A lysine projects from a helix of NusB, a transcription antitermination protein from Mycoplasma, with nonpolar side chains lying to either side. It is an awkward thing to cover: the long stalk is greasy, but the tip is charged. Our binder is an antibody Fv that settles over it. Every structure and every effect on binding described here is computed, and none is measured.

The target: MDSIDKIKKTVNFSYDRMKQRMEYISILYQCELLEKDINIDKLFDDININENKVQTIEKLKFTLPKIKHLLKLATNDRQWEQIEPLIRAILIYGVFEMNFNEPALVINEMINITKIYSPGNAYKFVNGILDKFKR

The starting design: VH: QVQLVQSGSEVKKPGASVTVSCKASGYTFTDYLIHWVRQAPGQGLEWIGWITPFLGFTNYGQKFEDRVSMTRETSISTAYMELRSLRSDDTAVYYCLTTSLFDPSSDEYWGQGTLVTVSS VL: DIQMTQSPSTLSASVGDRVTITCRASQTIETYLAWYQQKPGKAPNILIYKASSLANGVPARFSGGGSGTEFTLTISGLQPDDFATYYCQQDYGTTYTFGQGTKVEIK

Modelled complex:
Amino acid sequence: MDSIDKIKKTVNFSYDRMKQRMEYISILYQCELLEKDINIDKLFDDININENKVQTIEKLKFTLPKIKHLLKLATNDRQWEQIEPLIRAILIYGVFEMNFNEPALVINEMINITKIYSPGNAYKFVNGILDKFKR
Amino acid sequence: QVQLVQSGSEVKKPGASVTVSCKASGYTFTDYLIHWVRQAPGQGLEWIGWITPFLGFTNYGQKFEDRVSMTRETSISTAYMELRSLRSDDTAVYYCLTTSLFDPSSDEYWGQGTLVTVSS
Amino acid sequence: DIQMTQSPSTLSASVGDRVTITCRASQTIETYLAWYQQKPGKAPNILIYKASSLANGVPARFSGGGSGTEFTLTISGLQPDDFATYYCQQDYGTTYTFGQGTKVEIK
């Protein structure tokens, strides 16, 4: 396998992983924006679902109250409510994924997503908050 | 396979503190919360709080918030619960237990219990 | 905080009876409810999780039902080993709230 083929495979794998993360973040964004819980039954109607995604969303739904509690402690309750819904969704998903992937990797991916979808220096805020969960 | 082994029984005077330990084996820290629950003689189960064993963050029941501290030592897979300013109505069996962080399942494990007696 | 209320507090029954214990939550907890059995001097054992799923090794005479705010534990054909105290417990929010317990006694 030549170097170009290796580079192409790595880029495609990285893009697919980011796309999958964005699907979960989008679900969380809708919940934060609309002040609603994850509805498993309704989500099957609107997205391309497979068994692994269902399991991940179910775990996320169950863990969500605890993750939000921890994030409110890390950001102060008043500050939490003032954070943009998209940034809140990125923080929630980042804390969630750190439970089963290497924290430095997860933080870097959340920073990259933040740079793409949010203007300015929001990625510095995301980095600062998520770094508190890196123990 | 998962096993939670607690420290031995304690007899304390009112106003003292007690620390109960809970050593875990046979599980992965990232998948579980560790809770503390107590049961006074002839009474029901009372949740005290939880700790995230990997991250070390805590959540305490409102009744205990001012008197309880939960910690862990990750290198020896041990959780600790300290209850301060003891009173006679703190006499109870104290349990540690794990629950799944990610899903509501039957995957939970209880320690054997630690009797704490507060004599007046 | 989510409050869990069981009824009855005490129940007298005979071997072979069908018994039903009710648990009510102060707000919806969807299906995030467990039932426990506890015998004197022992830690509780889980019977039912996710409102209706039977834990491994638990006899089929135990069944759970309900969702939202109203839940039941049913024992069909009560056995001598079933005389114990039963607790419901919610795991929906950030706290773990138990019901006050239901003692099942021999008549």
């Amino acid at each position: 396998m030549d170097s170009i083929d290796k580079i192409k495979k790595t880029v495609n794998f990285s893009y697919d992983r980011m796309k999958q993360r964005m699907e979960y973040i989008s679900i969380l964004y809708q919940c934060e924006l609309l002040e609603k819980d994850i509805n498993i039954d309704k989500l099957f109607d609107d997205i391309n679902i497979n068994e692994n995604k269902v399991q991940t969303i179910e775990k996320l739904k169950f863990t969500l109250p605890k993750i939000k509690h921890l994030l409110k402690l890390a950001t102060n309750d008043r500050q939490w409510e003032q954070i943009e819904p998209l940034i809140r969704a990125i923080l929630i998903y980042g804390v969630f994924e750190m439970n089963f992937n290497e924290p430095a990797l997860v933080i870097n991916e959340m920073i990259n997503i933040t740079k793409i979808y949010s203007p300015g220096n929001a990625y510095k805020f995301v980095n600062g908050i998520l770094d508190k969960f890196k123990r | 396979q998962v096993q939670l082994v607690q420290s031995g029984s304690e007899v304390k005077k009112p106003g003292a503190s007690v620390t109960v330990s809970c050593k875990a084996s046979g599980y992965t820290f990232t998948d579980y919360l560790i809770h503390w629950v107590r049961q006074a003689p002839g009474q029901g189960l009372e949740w005290i709080g939880w700790i995230t064993p990997f991250l070390g963050f805590t959540n305490y029941g409102q009744k205990f918030e001012d008197r309880v501290s939960m910690t862990r030592e990750t290198s020896i897979s041990t959780a600790y619960m300290e209850l301060r300013s003891l009173r006679s109505d703190d006499t109870a069996v104290y349990y540690c237990l794990t629950t799944s962080l990610f899903d509501p399942s039957s995957d939970e494990y209880w320690g054997q219990g630690t009797l704490v007696t507060v004599s007046s | 905080d989510i409050q869990m209320t069981q009824s009855p507090s005490t129940l007298s029954a005979s071997v072979g009876d069908r018994v039903t214990i009710t648990c009510r939550a102060s707000q919806t907890i969807e299906t995030y409810l467990a039932w426990y059995q506890q015998k004197p001097g022992k830690a509780p054992n889980i019977l039912i999780y996710k409102a209706s799923s039977l834990a491994n090794g638990v006899p089929a005479r135990f069944s759970g039902g309900g969702s939202g705010t109203e839940f039941t534990l049913t024992i069909s054909g009560l056995q001598p080993d079933d005389f114990a105290t039963y607790y419901c417990q919610q795991d929906y929010g950030t706290t773990y709230t138990f019901g006050q317990g239901t003692k099942v006694e021999i008549k």

Numbering runs sequentially along each chain, not by an antibody scheme. Binder residues are labeled heavy or light, and the lysine is target K66. At each step a script makes one or more substitutions in the incumbent, the best design so far.

Step 1 combines heavy P104W and light G93E. The proline, in CDR-H3, rests against target F62, and the glycine, in CDR-L3, hydrogen-bonds to target K66 through its backbone. The pair is predicted to destabilize the complex severely, and no reliable binding mode emerges. Proline and glycine both have unusual backbone preferences, so larger replacements may distort these loops.

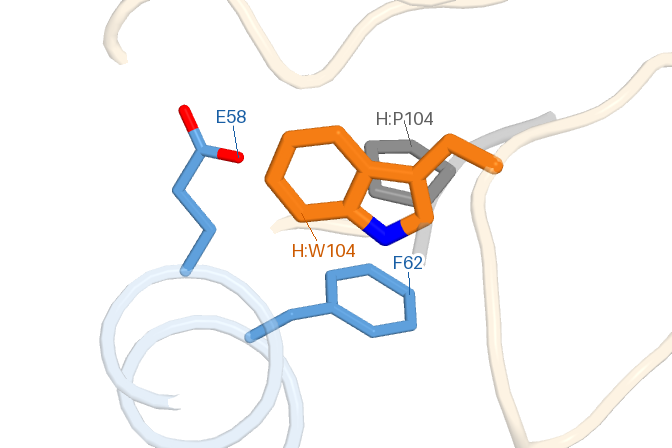
Heavy P104W, overlaid on the earlier pose near target E58 and F62, with the old side chain gray, the new one orange and target residues blue. Here and below, any dashes link polar atoms that lie close in one sampled model; a bond that most other predictions lack is treated as absent in the text.

Step 2 makes heavy D103G, light E30D and light Y32L. Heavy D103 grazes target F62, and light Y32 leans on the same ring. Light E30 forms a salt bridge with target K61, close to the like charge of target D37. The variant is a poorer predicted binder, with an uncertain placement. A shorter acid may struggle to reach the lysine, and leucine offers F62 no aromatic face.

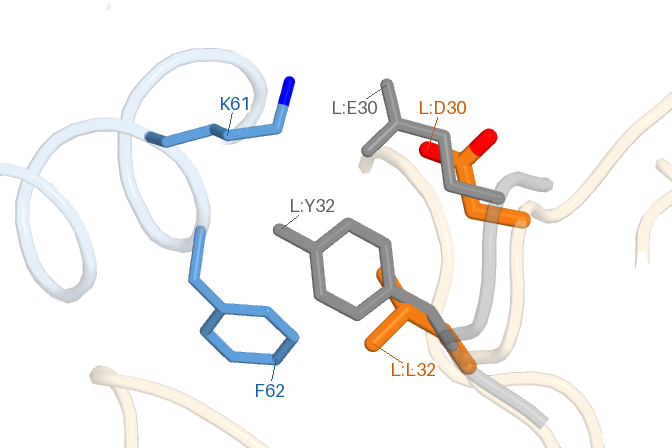
Light E30D and Y32L beside target K61 and F62.

Step 3 brings heavy F57G, L101N and F102M. Heavy F57 covers target L70 and F133, heavy L101 meets target T63 with both side chain and backbone, and heavy F102 lies among target K59, F96, N99 and F100. Predicted binding is far poorer, and the model cannot settle on a pose. Removing both rings while making the leucine polar probably gives up too much nonpolar surface.

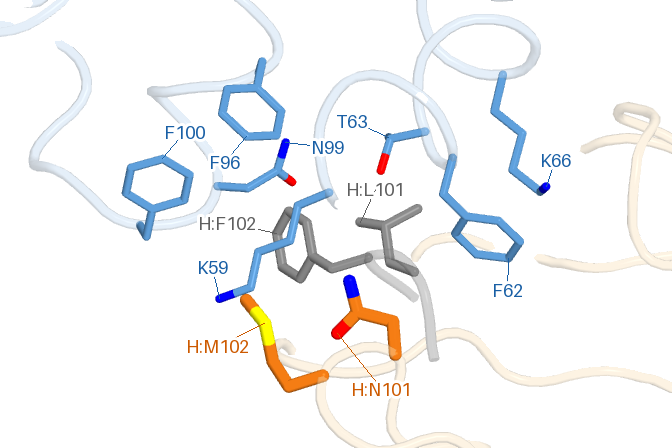
Heavy F102M and L101N, overlaid on the earlier pose among target K59, F62, T63, K66, F96, N99 and F100.

Step 4 is heavy F57Y alone, adding a hydroxyl to the CDR-H2 ring that touches target L70 and F133. This is predicted to stabilize the complex, and it becomes the incumbent. The tyrosine keeps L70 and, in this model, trades F133 for target L73 and A74. Elsewhere, heavy D31 gains a salt bridge to target R135, and heavy F102 reaches target T63. No hydrogen bond appears for the hydroxyl, so the benefit may come from how the ring sits along the helix.

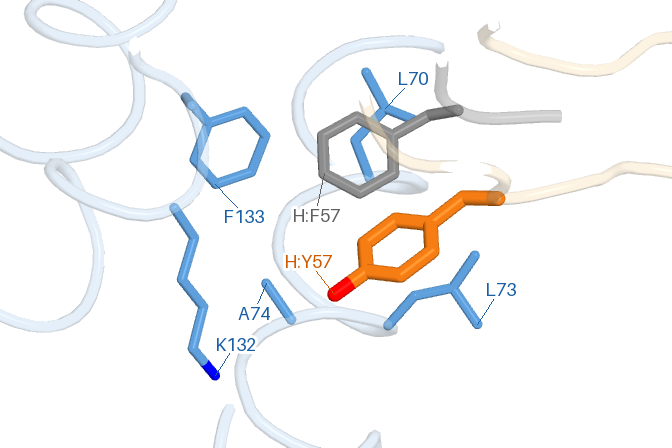
Heavy F57Y with target L70, L73, A74, K132 and F133.

Step 5 pairs heavy L101F with light D91I. The leucine now lies against target K66 and hydrogen-bonds to target T63 through its backbone. The aspartate, in CDR-L3, touches target F62 and makes a salt bridge with K66. The result is a better predicted binder, and both substitutions are carried forward. Heavy F101 spreads across target T63, K66 and I67, while light I91 stays against F62. The backbone bond and salt bridge are gone, but light Y96 now hydrogen-bonds to K66, and heavy F54 meets target K134. Plausibly, nonpolar cover suits the lysine's stalk as long as its tip keeps polar partners.

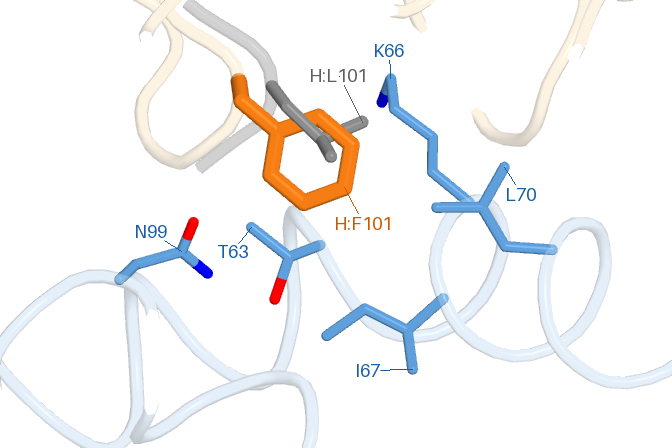
Heavy L101F with target T63, K66, I67, L70 and N99.

Step 6 tries heavy Y57F and light G93S. In the incumbent, the tyrosine contacts target L70, L73 and F133, and the glycine backbone still bonds to target K66. The complex is predicted to be much less stable, with no trustworthy pose. Undoing step 4 probably costs something, and even serine may disturb the turn that the glycine allows.

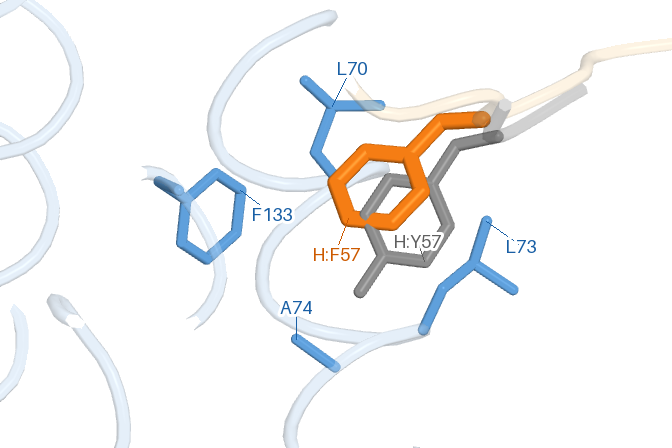
Heavy Y57F, overlaid on the earlier pose beside target L70, L73, A74 and F133.

Step 7 makes heavy T30S, F101I and F102I. The threonine, in CDR-H1, has a backbone hydrogen bond to target R135. Heavy F101 covers target T63, K66 and I67, and heavy F102 touches target K59, T63 and F100. This is a far poorer predicted binder, and its position is unresolved. Isoleucine is hydrophobic, but it branches next to the backbone and may not reach where the rings do.

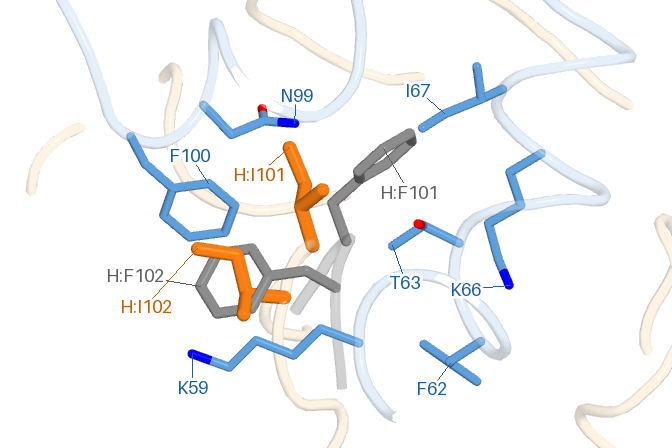
Heavy F101I and F102I, overlaid on the earlier pose among target K59, F62, T63, K66, I67, N99 and F100.

Step 8 introduces heavy N59R, light Y92D and light T94S. The asparagine sits against target H69, the tyrosine brushes target D37, and the threonine touches target P65 and H69. Together they are predicted to destabilize the complex greatly, leaving no clear pose. Arginine may crowd H69, the new aspartate could repel D37, and serine lacks threonine's methyl group.

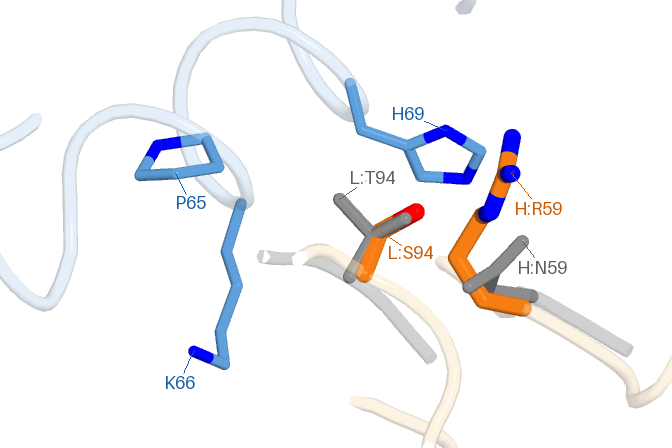
Light T94S and heavy N59R, overlaid on the earlier pose near target P65, K66 and H69.

Step 9 consists of heavy L55Q, heavy Y57N and light T94L. Heavy L55 contacts target F133, heavy Y57 spans target L70, L73 and F133, and light T94 adjoins target P65 and H69. Predicted binding falls steeply, and no convincing complex forms. Amides are likely poor company for this oily patch, although the light-chain leucine could also contribute.

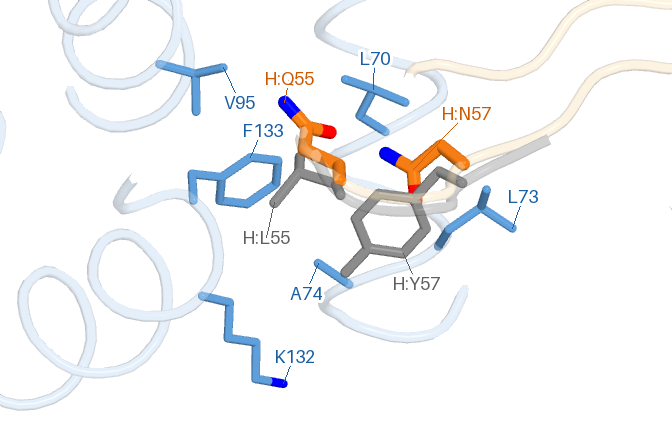
Heavy L55Q and Y57N, overlaid on the earlier pose with target L70, L73, A74, V95, K132 and F133.

Step 10 applies heavy Y57F and F101L, restoring the starting residues over target L70, L73 and F133 and over target T63, K66 and I67. The variant is a much poorer predicted binder. Heavy F57 holds L70 and L73 but loses F133, and heavy L101 regains its backbone bond to T63 but misses I67. K66 also loses its contact with heavy L33 and its hydrogen bond to light Y96. Light I91 is still present, so it does not seem to deliver the gains by itself. The heavy-chain rings may help seat the surrounding residues around the lysine.

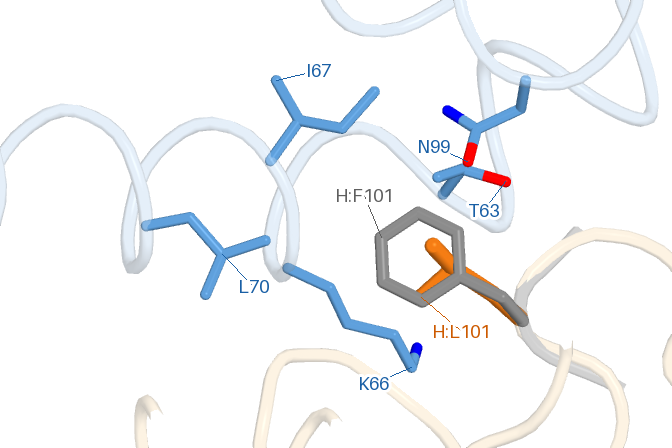
Heavy F101L with target T63, K66, I67, L70 and N99.

Step 11 is a single substitution, light Y96R, at a CDR-L3 tyrosine that both lies against target K66 and hydrogen-bonds to it. It is predicted to destabilize the complex sharply, and the pose becomes unreliable. Here the loss belongs to one position. The likely cause is a positive charge placed beside the lysine, where a neutral polar partner had been.

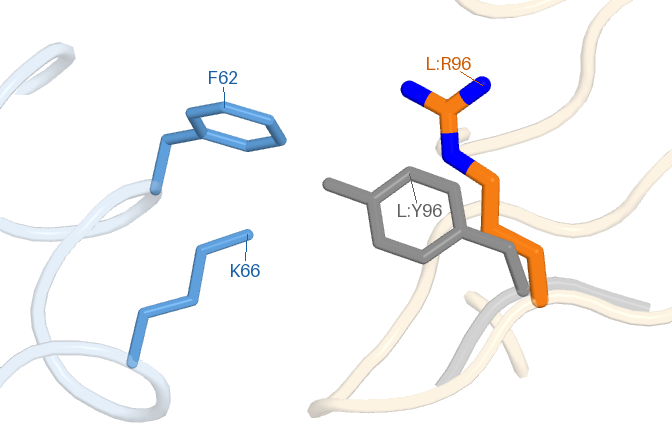
Light Y96R, overlaid on the earlier pose next to target F62 and K66.

Step 12 makes heavy F54K, L55F and F102L. Heavy F54 rests on target K134 and R135, heavy L55 on target F133, and heavy F102 on target K59, T63 and F100. The trio is predicted to stabilize the complex and gives a new incumbent. Heavy F55 keeps F133 and adds target L70, V95 and M98. Heavy L102 fits against K59, N99 and F100, while heavy K54 only skims M98, N99 and R135. Heavy N59 also gains a hydrogen bond to target H69, and heavy F101 extends to N99. Fuller coverage of the hydrophobic patch by F55 is an appealing explanation, but none of the three is tested alone.

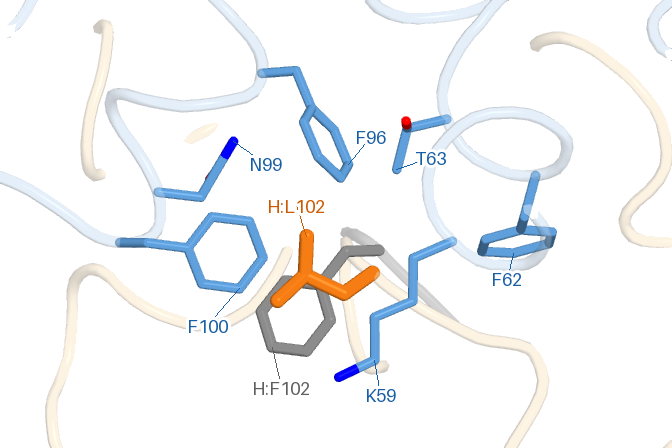
Heavy F102L among target K59, F62, T63, F96, N99 and F100.

Step 13 brings heavy D103W, heavy P104I and light T94Y. The aspartate lightly contacts target K59 and F62, the proline lies on F62, and the threonine meets target P65. The design is a far poorer predicted binder, without a dependable pose. The added bulk may not fit so close to the helix, and losing the proline may loosen CDR-H3.

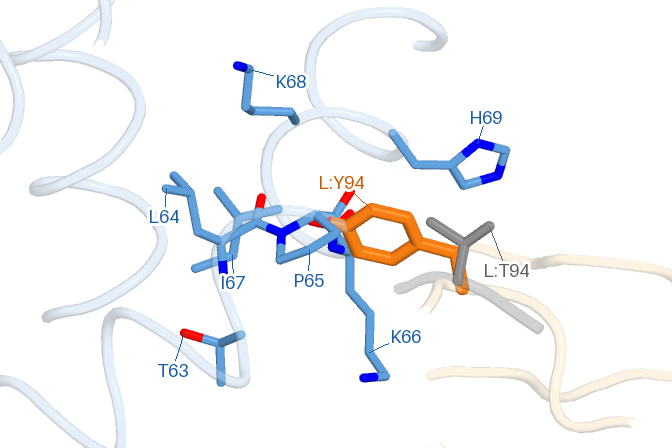
Light T94Y, overlaid on the earlier pose along target T63 through H69.

Step 14 combines heavy F101S and P104L. The phenylalanine now reaches target T63, K66, I67 and N99, and the proline sits against target F62. A large destabilization is predicted, and the binder's placement is doubtful. Serine cannot cover what the ring does. Every variant lacking this proline has also fared badly, though always with other substitutions alongside.

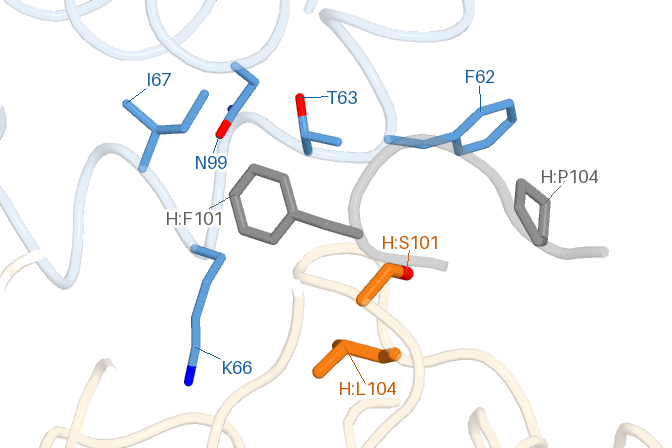
Heavy F101S and P104L with target F62, T63, K66, I67 and N99.

Step 15 tests heavy T52Q, heavy L102A and light E30P. The threonine, in CDR-H2, touches target L70, the leucine touches target K59, N99 and F100, and the glutamate pairs with target K61. The complex is predicted to be far less stable, and no firm pose is found. Alanine probably leaves a gap, proline cannot make the salt bridge, and glutamine may be too long and polar beside L70.

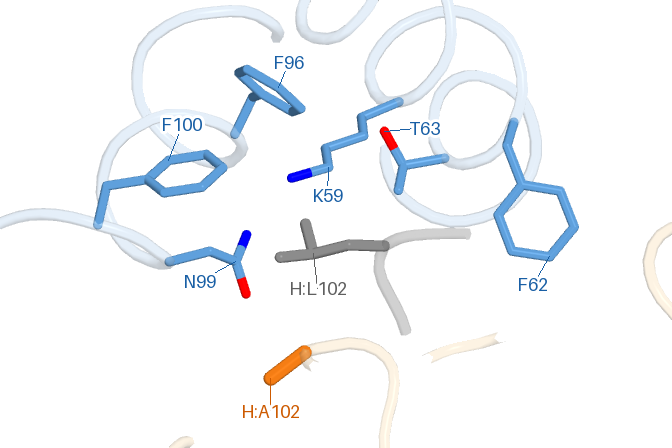
Heavy L102A, overlaid on the earlier pose among target K59, F62, T63, F96, N99 and F100.

Step 16 makes heavy F101L, heavy L102W and light Y92F. Heavy F101 lies over target T63, K66, I67 and N99, heavy L102 meets target K59, N99 and F100, and light Y92 just reaches target D37. The variant is a poorer predicted binder. Heavy L101 makes only glancing contact with target F62, T63 and K66. Heavy W102 shifts to target T63, F96 and N99, and light F92 has no consistent partner. Heavy K54 gains a hydrogen bond to the backbone of target M98, and heavy F55 trades M98 for N99, but the bond from heavy N59 to target H69 disappears. The tryptophan apparently does not make up for the thinner packing next door.

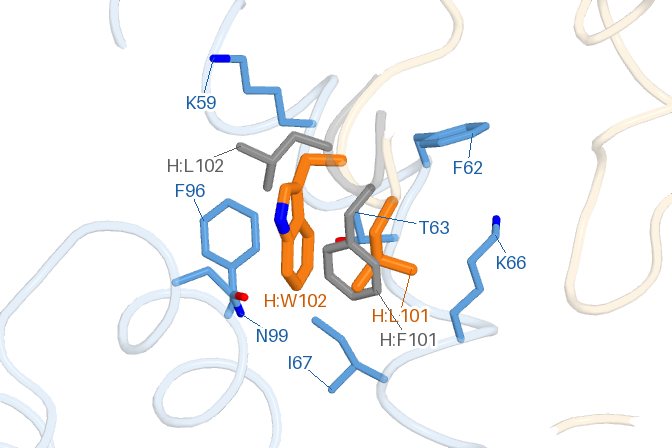
Heavy L102W and F101L with target K59, F62, T63, K66, I67, F96 and N99.

The best design is the one from step 12, which carries heavy F54K, L55F, F57Y, L101F and F102L, plus light D91I. It is a far better predicted binder than the start, and its interface is modelled with confidence.

Its sequence: VH: QVQLVQSGSEVKKPGASVTVSCKASGYTFTDYLIHWVRQAPGQGLEWIGWITPKFGYTNYGQKFEDRVSMTRETSISTAYMELRSLRSDDTAVYYCLTTSFLDPSSDEYWGQGTLVTVSS VL: DIQMTQSPSTLSASVGDRVTITCRASQTIETYLAWYQQKPGKAPNILIYKASSLANGVPARFSGGGSGTEFTLTISGLQPDDFATYYCQQIYGTTYTFGQGTKVEIK

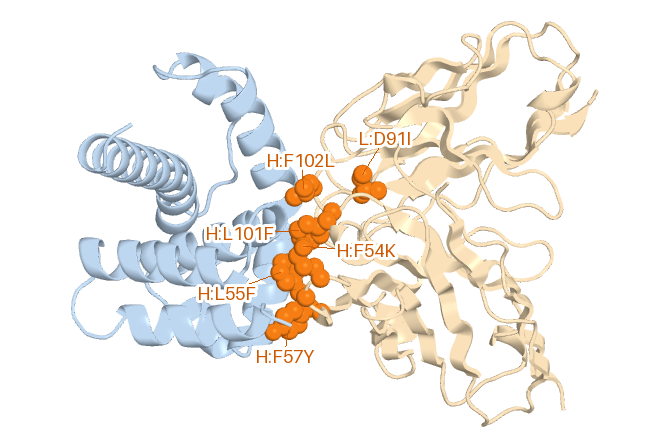
The whole final complex, with the target pale blue, the binder pale orange and side chains that differ from the start as orange spheres.

The predictions favor a binder that surrounds target K66 with nonpolar surface while giving it hydrogen-bond partners. Heavy L33, W50 and F101 supply the cover, and light Y96 and the backbone of light G93 supply the bonds. A salt bridge there appears dispensable, while arginine at light 96 is strongly disfavored.

On one side, the hydrophobic patch of target L70, L73, V95, M98 and F133 suits aromatic residues: phenylalanine at heavy 55, and tyrosine in preference to phenylalanine at heavy 57. Nearby, heavy N59 and the backbone of heavy T58 hydrogen-bond to target H69. On the other side, target F62 is held by heavy P104, light Y32 and light I91, and light E30 pairs with target K61. At heavy 102, leucine or phenylalanine can serve against target K59 and F100.

The predictions argue against small or polar residues at heavy 55, 57 and 101, shrinking heavy 102 to alanine, adding bulk at light 94, and replacing heavy P104 or light G93. Those warnings come from combined substitutions, so they are less certain for any single position than the preferences for tyrosine at heavy 57 and light 96.